How can a small helical protein cover a greasy patch while also satisfying the acidic and polar groups around it? That is the problem posed by this site on a putative restriction endonuclease domain-containing protein from Bacteroidota.

Target: MREAIVISTRAIGGFSDDEFYHFCQDNRDLTFERDADGKVILMPNTGGKTGDRNAEITFQLRAWNKAHKLGVTFDSSTTFRLPNTAMRSPDAAWIARERWNKLTTKEQEQFPPLCPDFVIELRSRTDSLAGLGKKMQEWMENGCRLGWLIDVKGQATHVYRPGREVQKIASFDVSLSGEEVLPGFTLDLRELK

Starting minibinder, 63 residues: DEAERALEGMFKILKKVFKTGDYEEAYKVFKSYAEYFKAKGDTKFAKFFSALAENYLRRARRQ

Co-folded model of the target and the binder:
């Protein structure tokens, strides 16, 4: 499936969080999100090159986190319930240990009801830059402290920080810094070429 | 339109499955939608409902 399918639930009175979770669990081979208006979105399949790059991103983030032990890392299979009620899946995410540990076991095992401190969105061939930009703004508005929109085809990264203008880094011959949010973390963009 | 009505029917049966656990009923509905859209040449919705039907058949057989 190359394009997302957007489905209104208005005619049936919407899905509750539990109904949405159960639906996703019954269809683990499909990837669903829910927007803040309650629309259900079937996400397109990931291509092979995007999957390889997602693995590299997750590896670098996970390696840093295992060395520093400051939080928890998540790959592209994790969905988070945002304060605005959206259900979103980033390509990679990190949550500070303290915030993760405040969740119940059930919350940690289902769709965790918090916004990650850090997210990465990797632009695929089927993603518009404008559409991912809206998703990045949603992450920031819901409590994310640092976000990277990585555009391999455009050879640019868009860095999002709450309350600040988006910074564009127009080269993959550099490393990205986790700044104060992920102290000592760098992502080597040369590995994503 | 016909896709919108099928999607509404999909959500109605999904809410019912959440309440009752009747996966076989959901399978039959989704298979019927898949066949309908296949006959119309709408491969996007035919594939979507076929994937759902397969998942719910598998769940029904586990019971």
């Amino acid at each position: 499936m190359r394009e997302a399918i957007v489905i209104s639930t208005r005619a049936i009175g919407g899905f509750s969080d539990d109904e949405f979770y159960h639906f996703c669990q019954d269809n683990r081979d499909l990837t669903f999100e829910r927007d803040a208006d309650g629309k259900v979105i079937l996400m397109p399949n990931t291509g092979g090159k995007t999957g390889d790059r997602n693995a590299e991103i997750t590896f670098q983030l996970r390696a840093w986190n295992k060395a520093h032990k400051l939080g928890v890392t998540f790959d592209s299979s994790t969905t988070f319930r945002l304060p605005n009620t959206a259900m979103r899946s980033p390509d990679a995410a990190w949550i500070a240990r303290e915030r993760w540990n405040k969740l119940t076991t059930k919350e940690q095992e289902q769709f965790p009801p918090l916004c990650p401190d850090f997210v990465i969105e990797l632009r695929s061939r089927t993603d518009s830059l404008a559409g991912l930009g809206k998703k990045m703004q949603e992450w920031m508005e819901n409590g994310c402290r640092l976000g990277w929109l990585i555009d391999v085809k455009g050879q640019a990264t868009h860095v999002y920080r709450p309350g600040r203008e988006v910074q564009k880094i127009a080269s993959f011959d550099v490393s990205l810094s986790g700044e104060e949010v992920l102290p000592g973390f760098t992502l080597d963009l040369r590995e994503l070429k | 339109d016909e896709a919108e009505r099928a999607l509404e029917g999909m959500f109605k049966i999904l809410k019912k499955v959440f309440k009752t656990g009747d996966y076989e009923e959901a399978y039959k509905v989704f298979k019927s939608y898949a066949e309908y859209f296949k006959a119309k040449g709408d491969t996007k919705f035919a594939k979507f409902f076929s994937a759902l039907a397969e998942n719910y058949l598998r769940r029904a057989r586990r019971q």

The binder meets the site with helices 1 and 3. Every structure and every effect on binding here is computed, not measured. Each design makes swaps in the template, the best binder so far.

## Design 1: K44E

Q: Binder Lys44, on helix 3, rests against target Ile5. What does reversing its charge with K44E do?

A: The modelled interface improves, and Glu44 joins the template. It only grazes target Arg2, but an acid plausibly suits that positive neighbour better than lysine does.

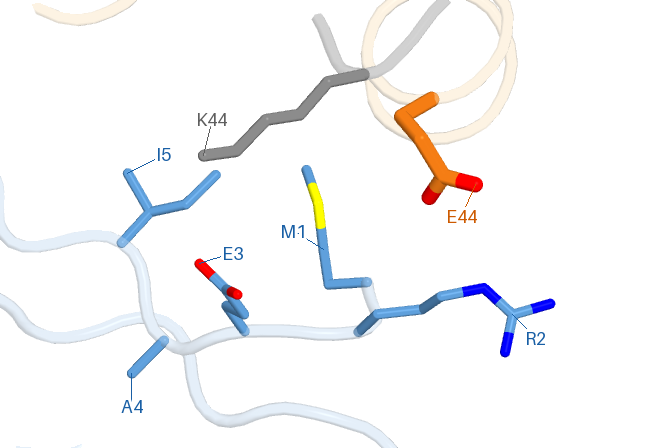
K44E, with the old side chain gray, the new one orange, and target Met1 through Ile5 blue. Here and below, any dashes link polar atoms that lie close in one sampled model; the text follows the consensus of the predictions, so the two can differ.

## Design 2: M10N

Q: Binder Met10, on helix 1, just brushes target Ile7. How does M10N fare?

A: The predicted loss is large, so Met10 stays. The binder is no longer placed reliably, leaving no new contacts to interpret. Perhaps a polar amide is costly on this hydrophobic face, or asparagine weakens the helix.

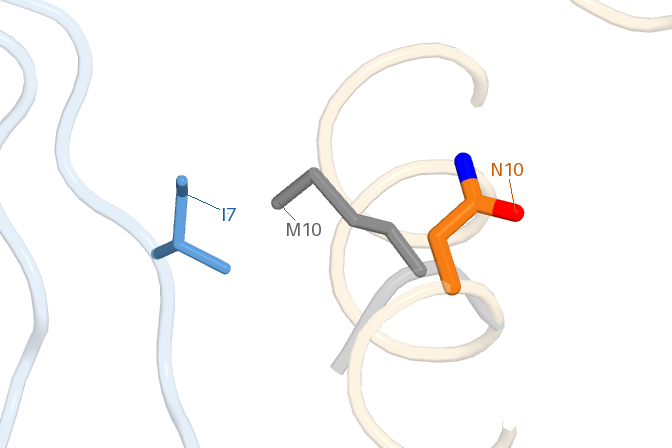
M10N beside target Ile7.

## Design 3: A51K

Q: Binder Ala51, on helix 3, scarcely reaches target Asp29. What follows from A51K?

A: Computed binding goes up, and the swap is kept. Lys51 lightly touches target Asp29 and Leu30. Attraction to the acid may help, although no salt bridge appears.

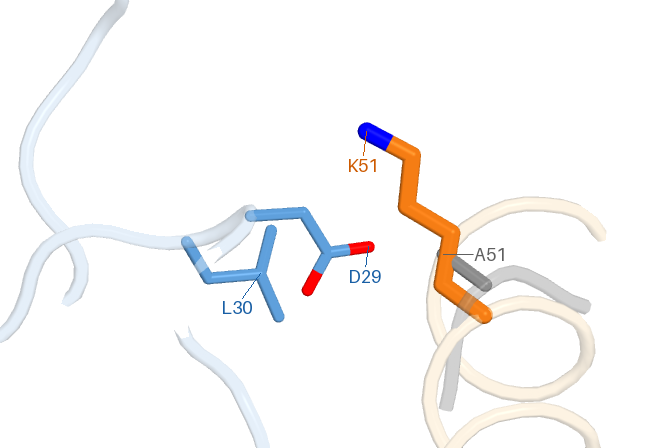
A51K with target Asp29 and Leu30.

## Design 4: L14F

Q: Binder Leu14, on helix 1, lies against target Phe23. What happens when L14F puts a ring there?

A: This is a predicted gain, and the template takes Phe14. The ring contacts target Phe15, Glu19, His22 and Phe23, while binder Met10 now meets target Phe23 too. The broader side chain probably fills this space more completely.

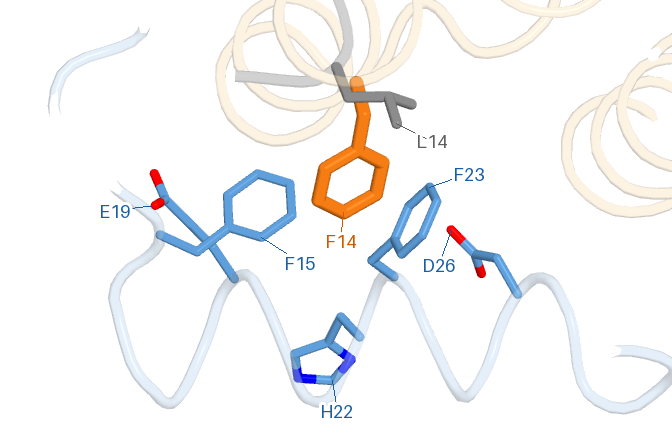
L14F among target Phe15, Glu19, His22 and Phe23.

## Design 5: F48V

Q: Binder Phe48, on helix 3, spans target Met1, Leu30 and Leu42. What is the effect of F48V?

A: The modelled interface deteriorates, and the template is unchanged. Of those three partners, valine keeps only Leu42. Binder Lys51 and Leu52 pick up target Leu30, apparently without making up for the ring in this setting.

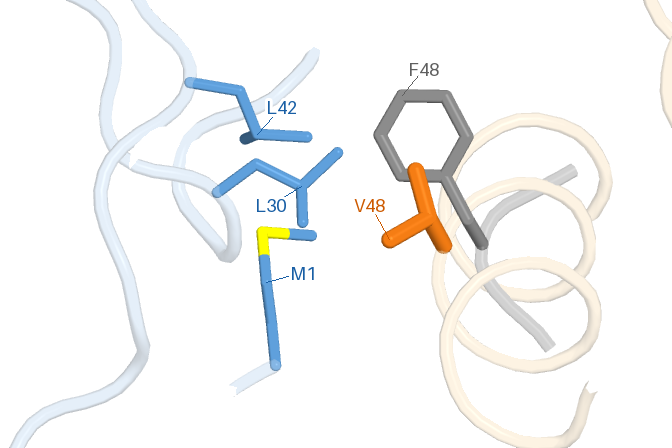
F48V with target Met1, Leu30 and Leu42.

## Design 6: K15F

Q: Binder Lys15, on helix 1, lies along target Ile12, Phe15 and Glu19. It also forms a salt bridge with that glutamate and hydrogen bonds to the target backbone at Ile12 and Gly14. What does K15F bring?

A: Computed binding goes down sharply, so lysine remains. The ring touches the same three side chains but forms neither the salt bridge nor the hydrogen bonds, which likely explains the loss.

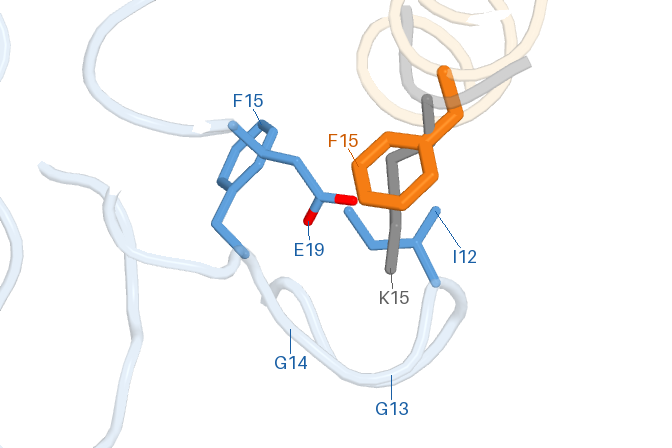
K15F beside target Ile12, Gly14, Phe15 and Glu19.

## Design 7: E8L, M10A, K12D

Q: On helix 1, binder Glu8 skims target Ser8, Ala11 and Ile12, binder Met10 meets target Phe23, and binder Lys12 grazes target Ile12. What do E8L, M10A and K12D do together?

A: Computed binding holds about level, and none is kept. Leu8 contacts target Ile7 and Ile12, Asp12 meets target Ile12, and Ala10 has no stable partner. Effects may cancel, but the result suggests that M10N suffers more from adding asparagine than from removing methionine.

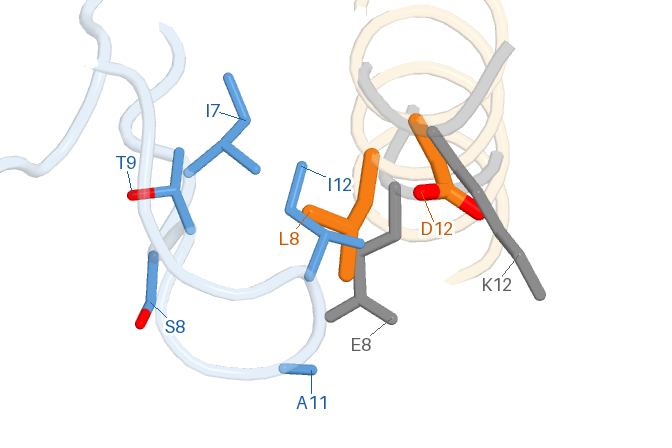
E8L and K12D near target Ile7, Ala11 and Ile12.

## Design 8: F14N

Q: Binder Phe14 sits among target Phe15, Glu19, His22 and Phe23. How does this partly polar neighbourhood receive F14N?

A: The result is a predicted loss, and Phe14 stays. Asparagine retains only target Phe23. As with leucine, the smaller side chain seems to cover too little surface.

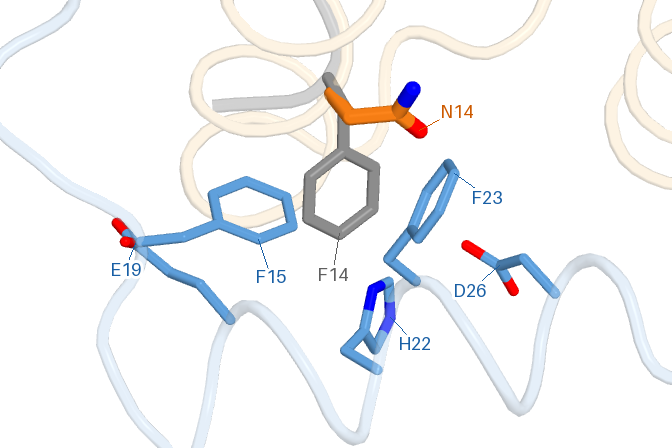
F14N among target Phe15, Glu19, His22 and Phe23.

## Design 9: K12R

Q: Binder Lys12 makes only glancing contact with target Ile12. What comes of K12R?

A: The modelled interface is about as good as before, and the template keeps lysine. Arginine settles against target Ile12, but that contact is probably too peripheral to matter.

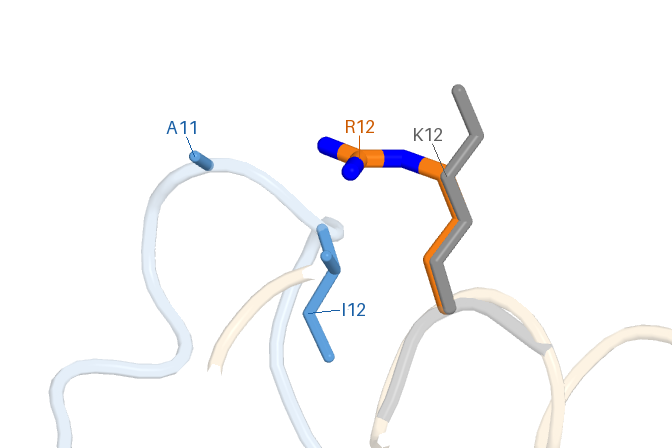
K12R with target Ala11 and Ile12.

## Design 10: E8L

Q: Binder Glu8 brushes target Ser8, Ala11 and Ile12. What does E8L do alone?

A: Computed binding hardly moves, so Glu8 remains. Leucine only skims target Ile7, Ser8, Thr9 and Ile12, presumably burying little extra surface.

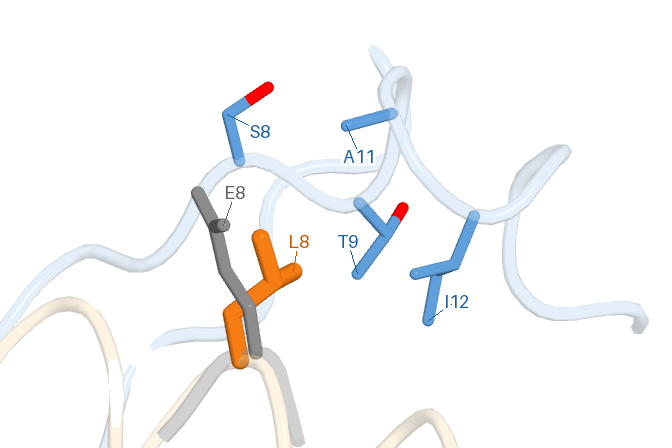
E8L beside target Ser8, Thr9, Ala11 and Ile12.

## Design 11: F11L, F48V, R59I

Q: Binder Phe11, on helix 1, contacts target Ile7, Thr9, Ile12, Phe15, Phe23 and Val40. On helix 3, binder Phe48 covers target Met1, Leu30 and Leu42, and binder Arg59 forms a salt bridge with target Asp26. How do F11L, F48V and R59I fare together?

A: The modelled interface improves, and all three enter the template. Leu11 keeps the ring's partners except target Thr9, Val48 holds target Leu42, and Ile59 touches target Asp26 without a salt bridge. Binder Leu7 also gains target Ile5, so the helices may settle differently. No single swap can take the credit, and the contacts do not explain why F48V is acceptable here.

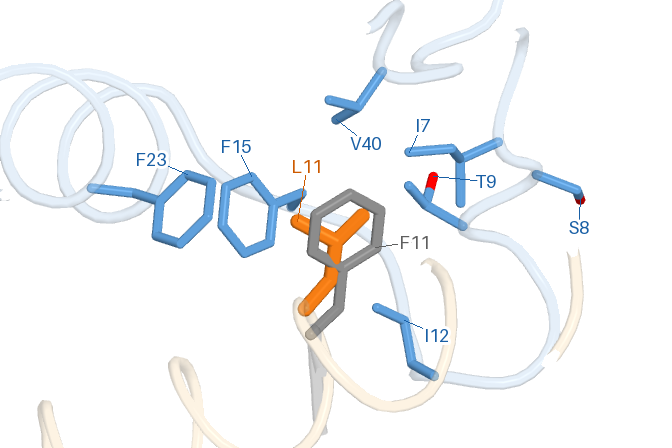
F11L among target Ile7, Ile12, Phe15, Phe23 and Val40.

## Design 12: E8L

Q: In the new template, binder Glu8 rests on target Ile12. What does E8L do here?

A: There is no clear predicted gain or loss, and Glu8 stays. Leucine adds target Ile7, but this loop-facing position seems indifferent to the extra contact.

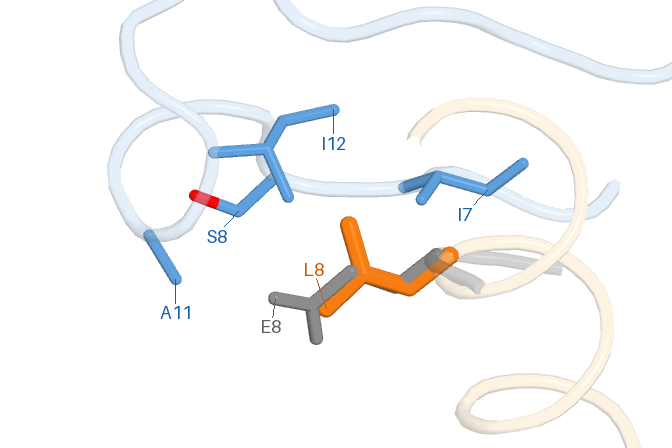
E8L with target Ile7, Ser8, Ala11 and Ile12.

## Design 13: F18R

Q: Binder Phe18, on helix 1, lies across target Asp18, Glu19 and His22. What happens with F18R?

A: Computed binding is essentially unchanged, and phenylalanine is retained. Arginine makes a salt bridge to target Asp18 and a hydrogen bond to target His22. These may merely offset the lost ring packing and the cost of shedding water.

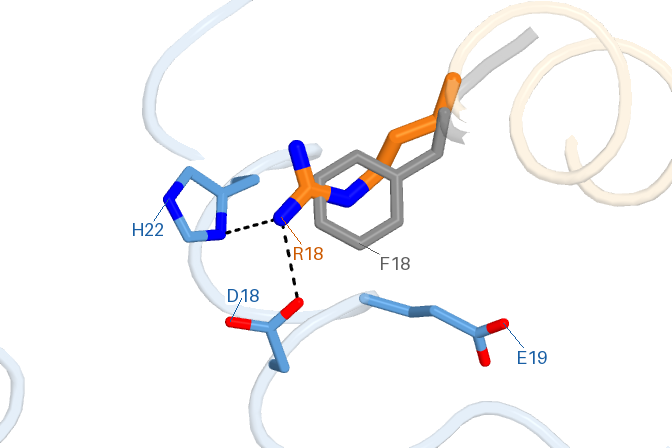
F18R beside target Asp18, Glu19 and His22.

## Design 14: E4Q, K12R, F18R

Q: On helix 1, binder Glu4 has no lasting target contact, binder Lys12 meets target Ile12, and binder Phe18 covers target Asp18, Glu19 and His22. What results from combining E4Q, K12R and F18R?

A: The modelled interface comes out about even, leaving the template as it is. Gln4 hydrogen-bonds to the backbone of target Val6, Arg12 touches target Ile12, and Arg18 again pairs with target Asp18 and His22. Such polar bonds may add little because water competes for them.

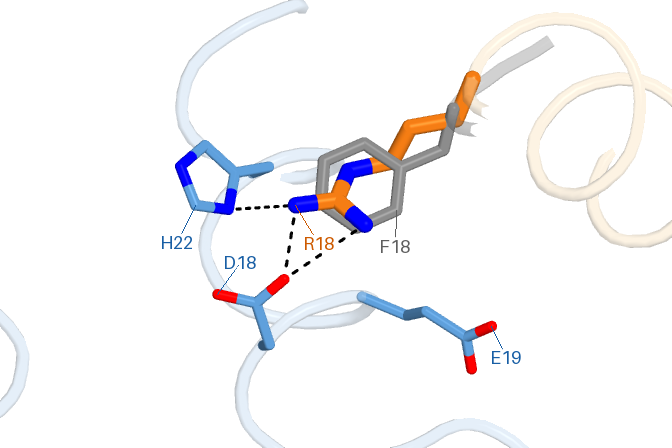
F18R with target Asp18, Glu19 and His22.

## Design 15: Y56M

Q: Binder Tyr56, on helix 3, leans on target Asp26 and Asn27 and hydrogen-bonds to both. Where does Y56M lead?

A: Computed binding stays much the same, and the swap is not adopted. Methionine only brushes those two residues, suggesting that the tyrosine's hydrogen bonds bring little net benefit.

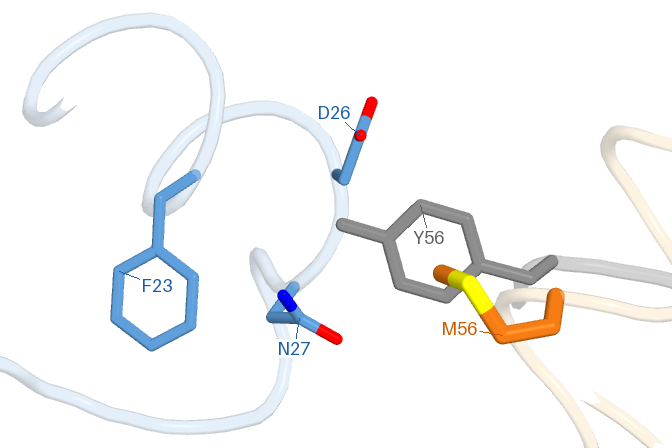
Y56M near target Phe23, Asp26 and Asn27.

## What the target wants

The best overall is design 11, a large predicted gain over the start, with a confidently modelled interface. It carries F11L, L14F, K44E, F48V, A51K and R59I.

Final sequence: DEAERALEGMLKIFKKVFKTGDYEEAYKVFKSYAEYFKAKGDTEFAKVFSKLAENYLRIARRQ

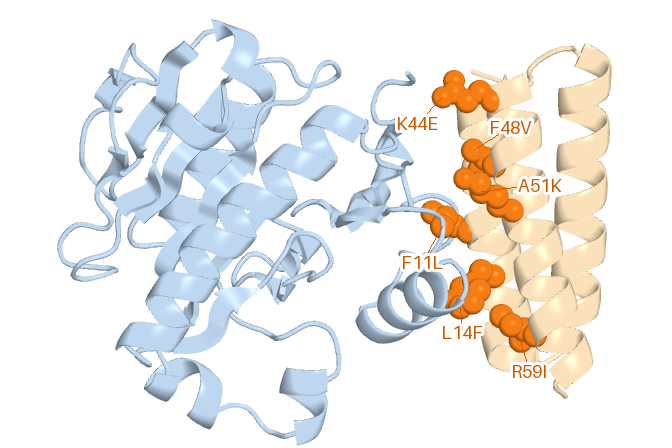
The whole final complex, with the target pale blue, the binder pale orange, and side chains that differ from the start as orange spheres.

On binder helix 1, the predictions favor hydrophobic Leu7 and Leu11 over the patch around target Ile7, and an aromatic ring at position 14 against target Phe15 and Phe23. Beside them, they favor binder Lys15, which engages target Glu19 and the loop backbone.

On helix 3, they favor an acid at 44 near target Arg2 and a lysine at 51 near target Asp29. Binder Leu52 covers target Phe23 and Leu30, and binder Asn55 hydrogen-bonds to target Asn27 and Asp29, though neither position is tested. Valine at 48 is favored only in company with Leu11 and Ile59.

The predictions argue against asparagine at binder positions 10 and 14, and against trading the charge at 15 for a ring. Binder positions 4, 8, 12, 18 and 56 tolerate the swaps tried, but extra contacts there bring no clear predicted gain.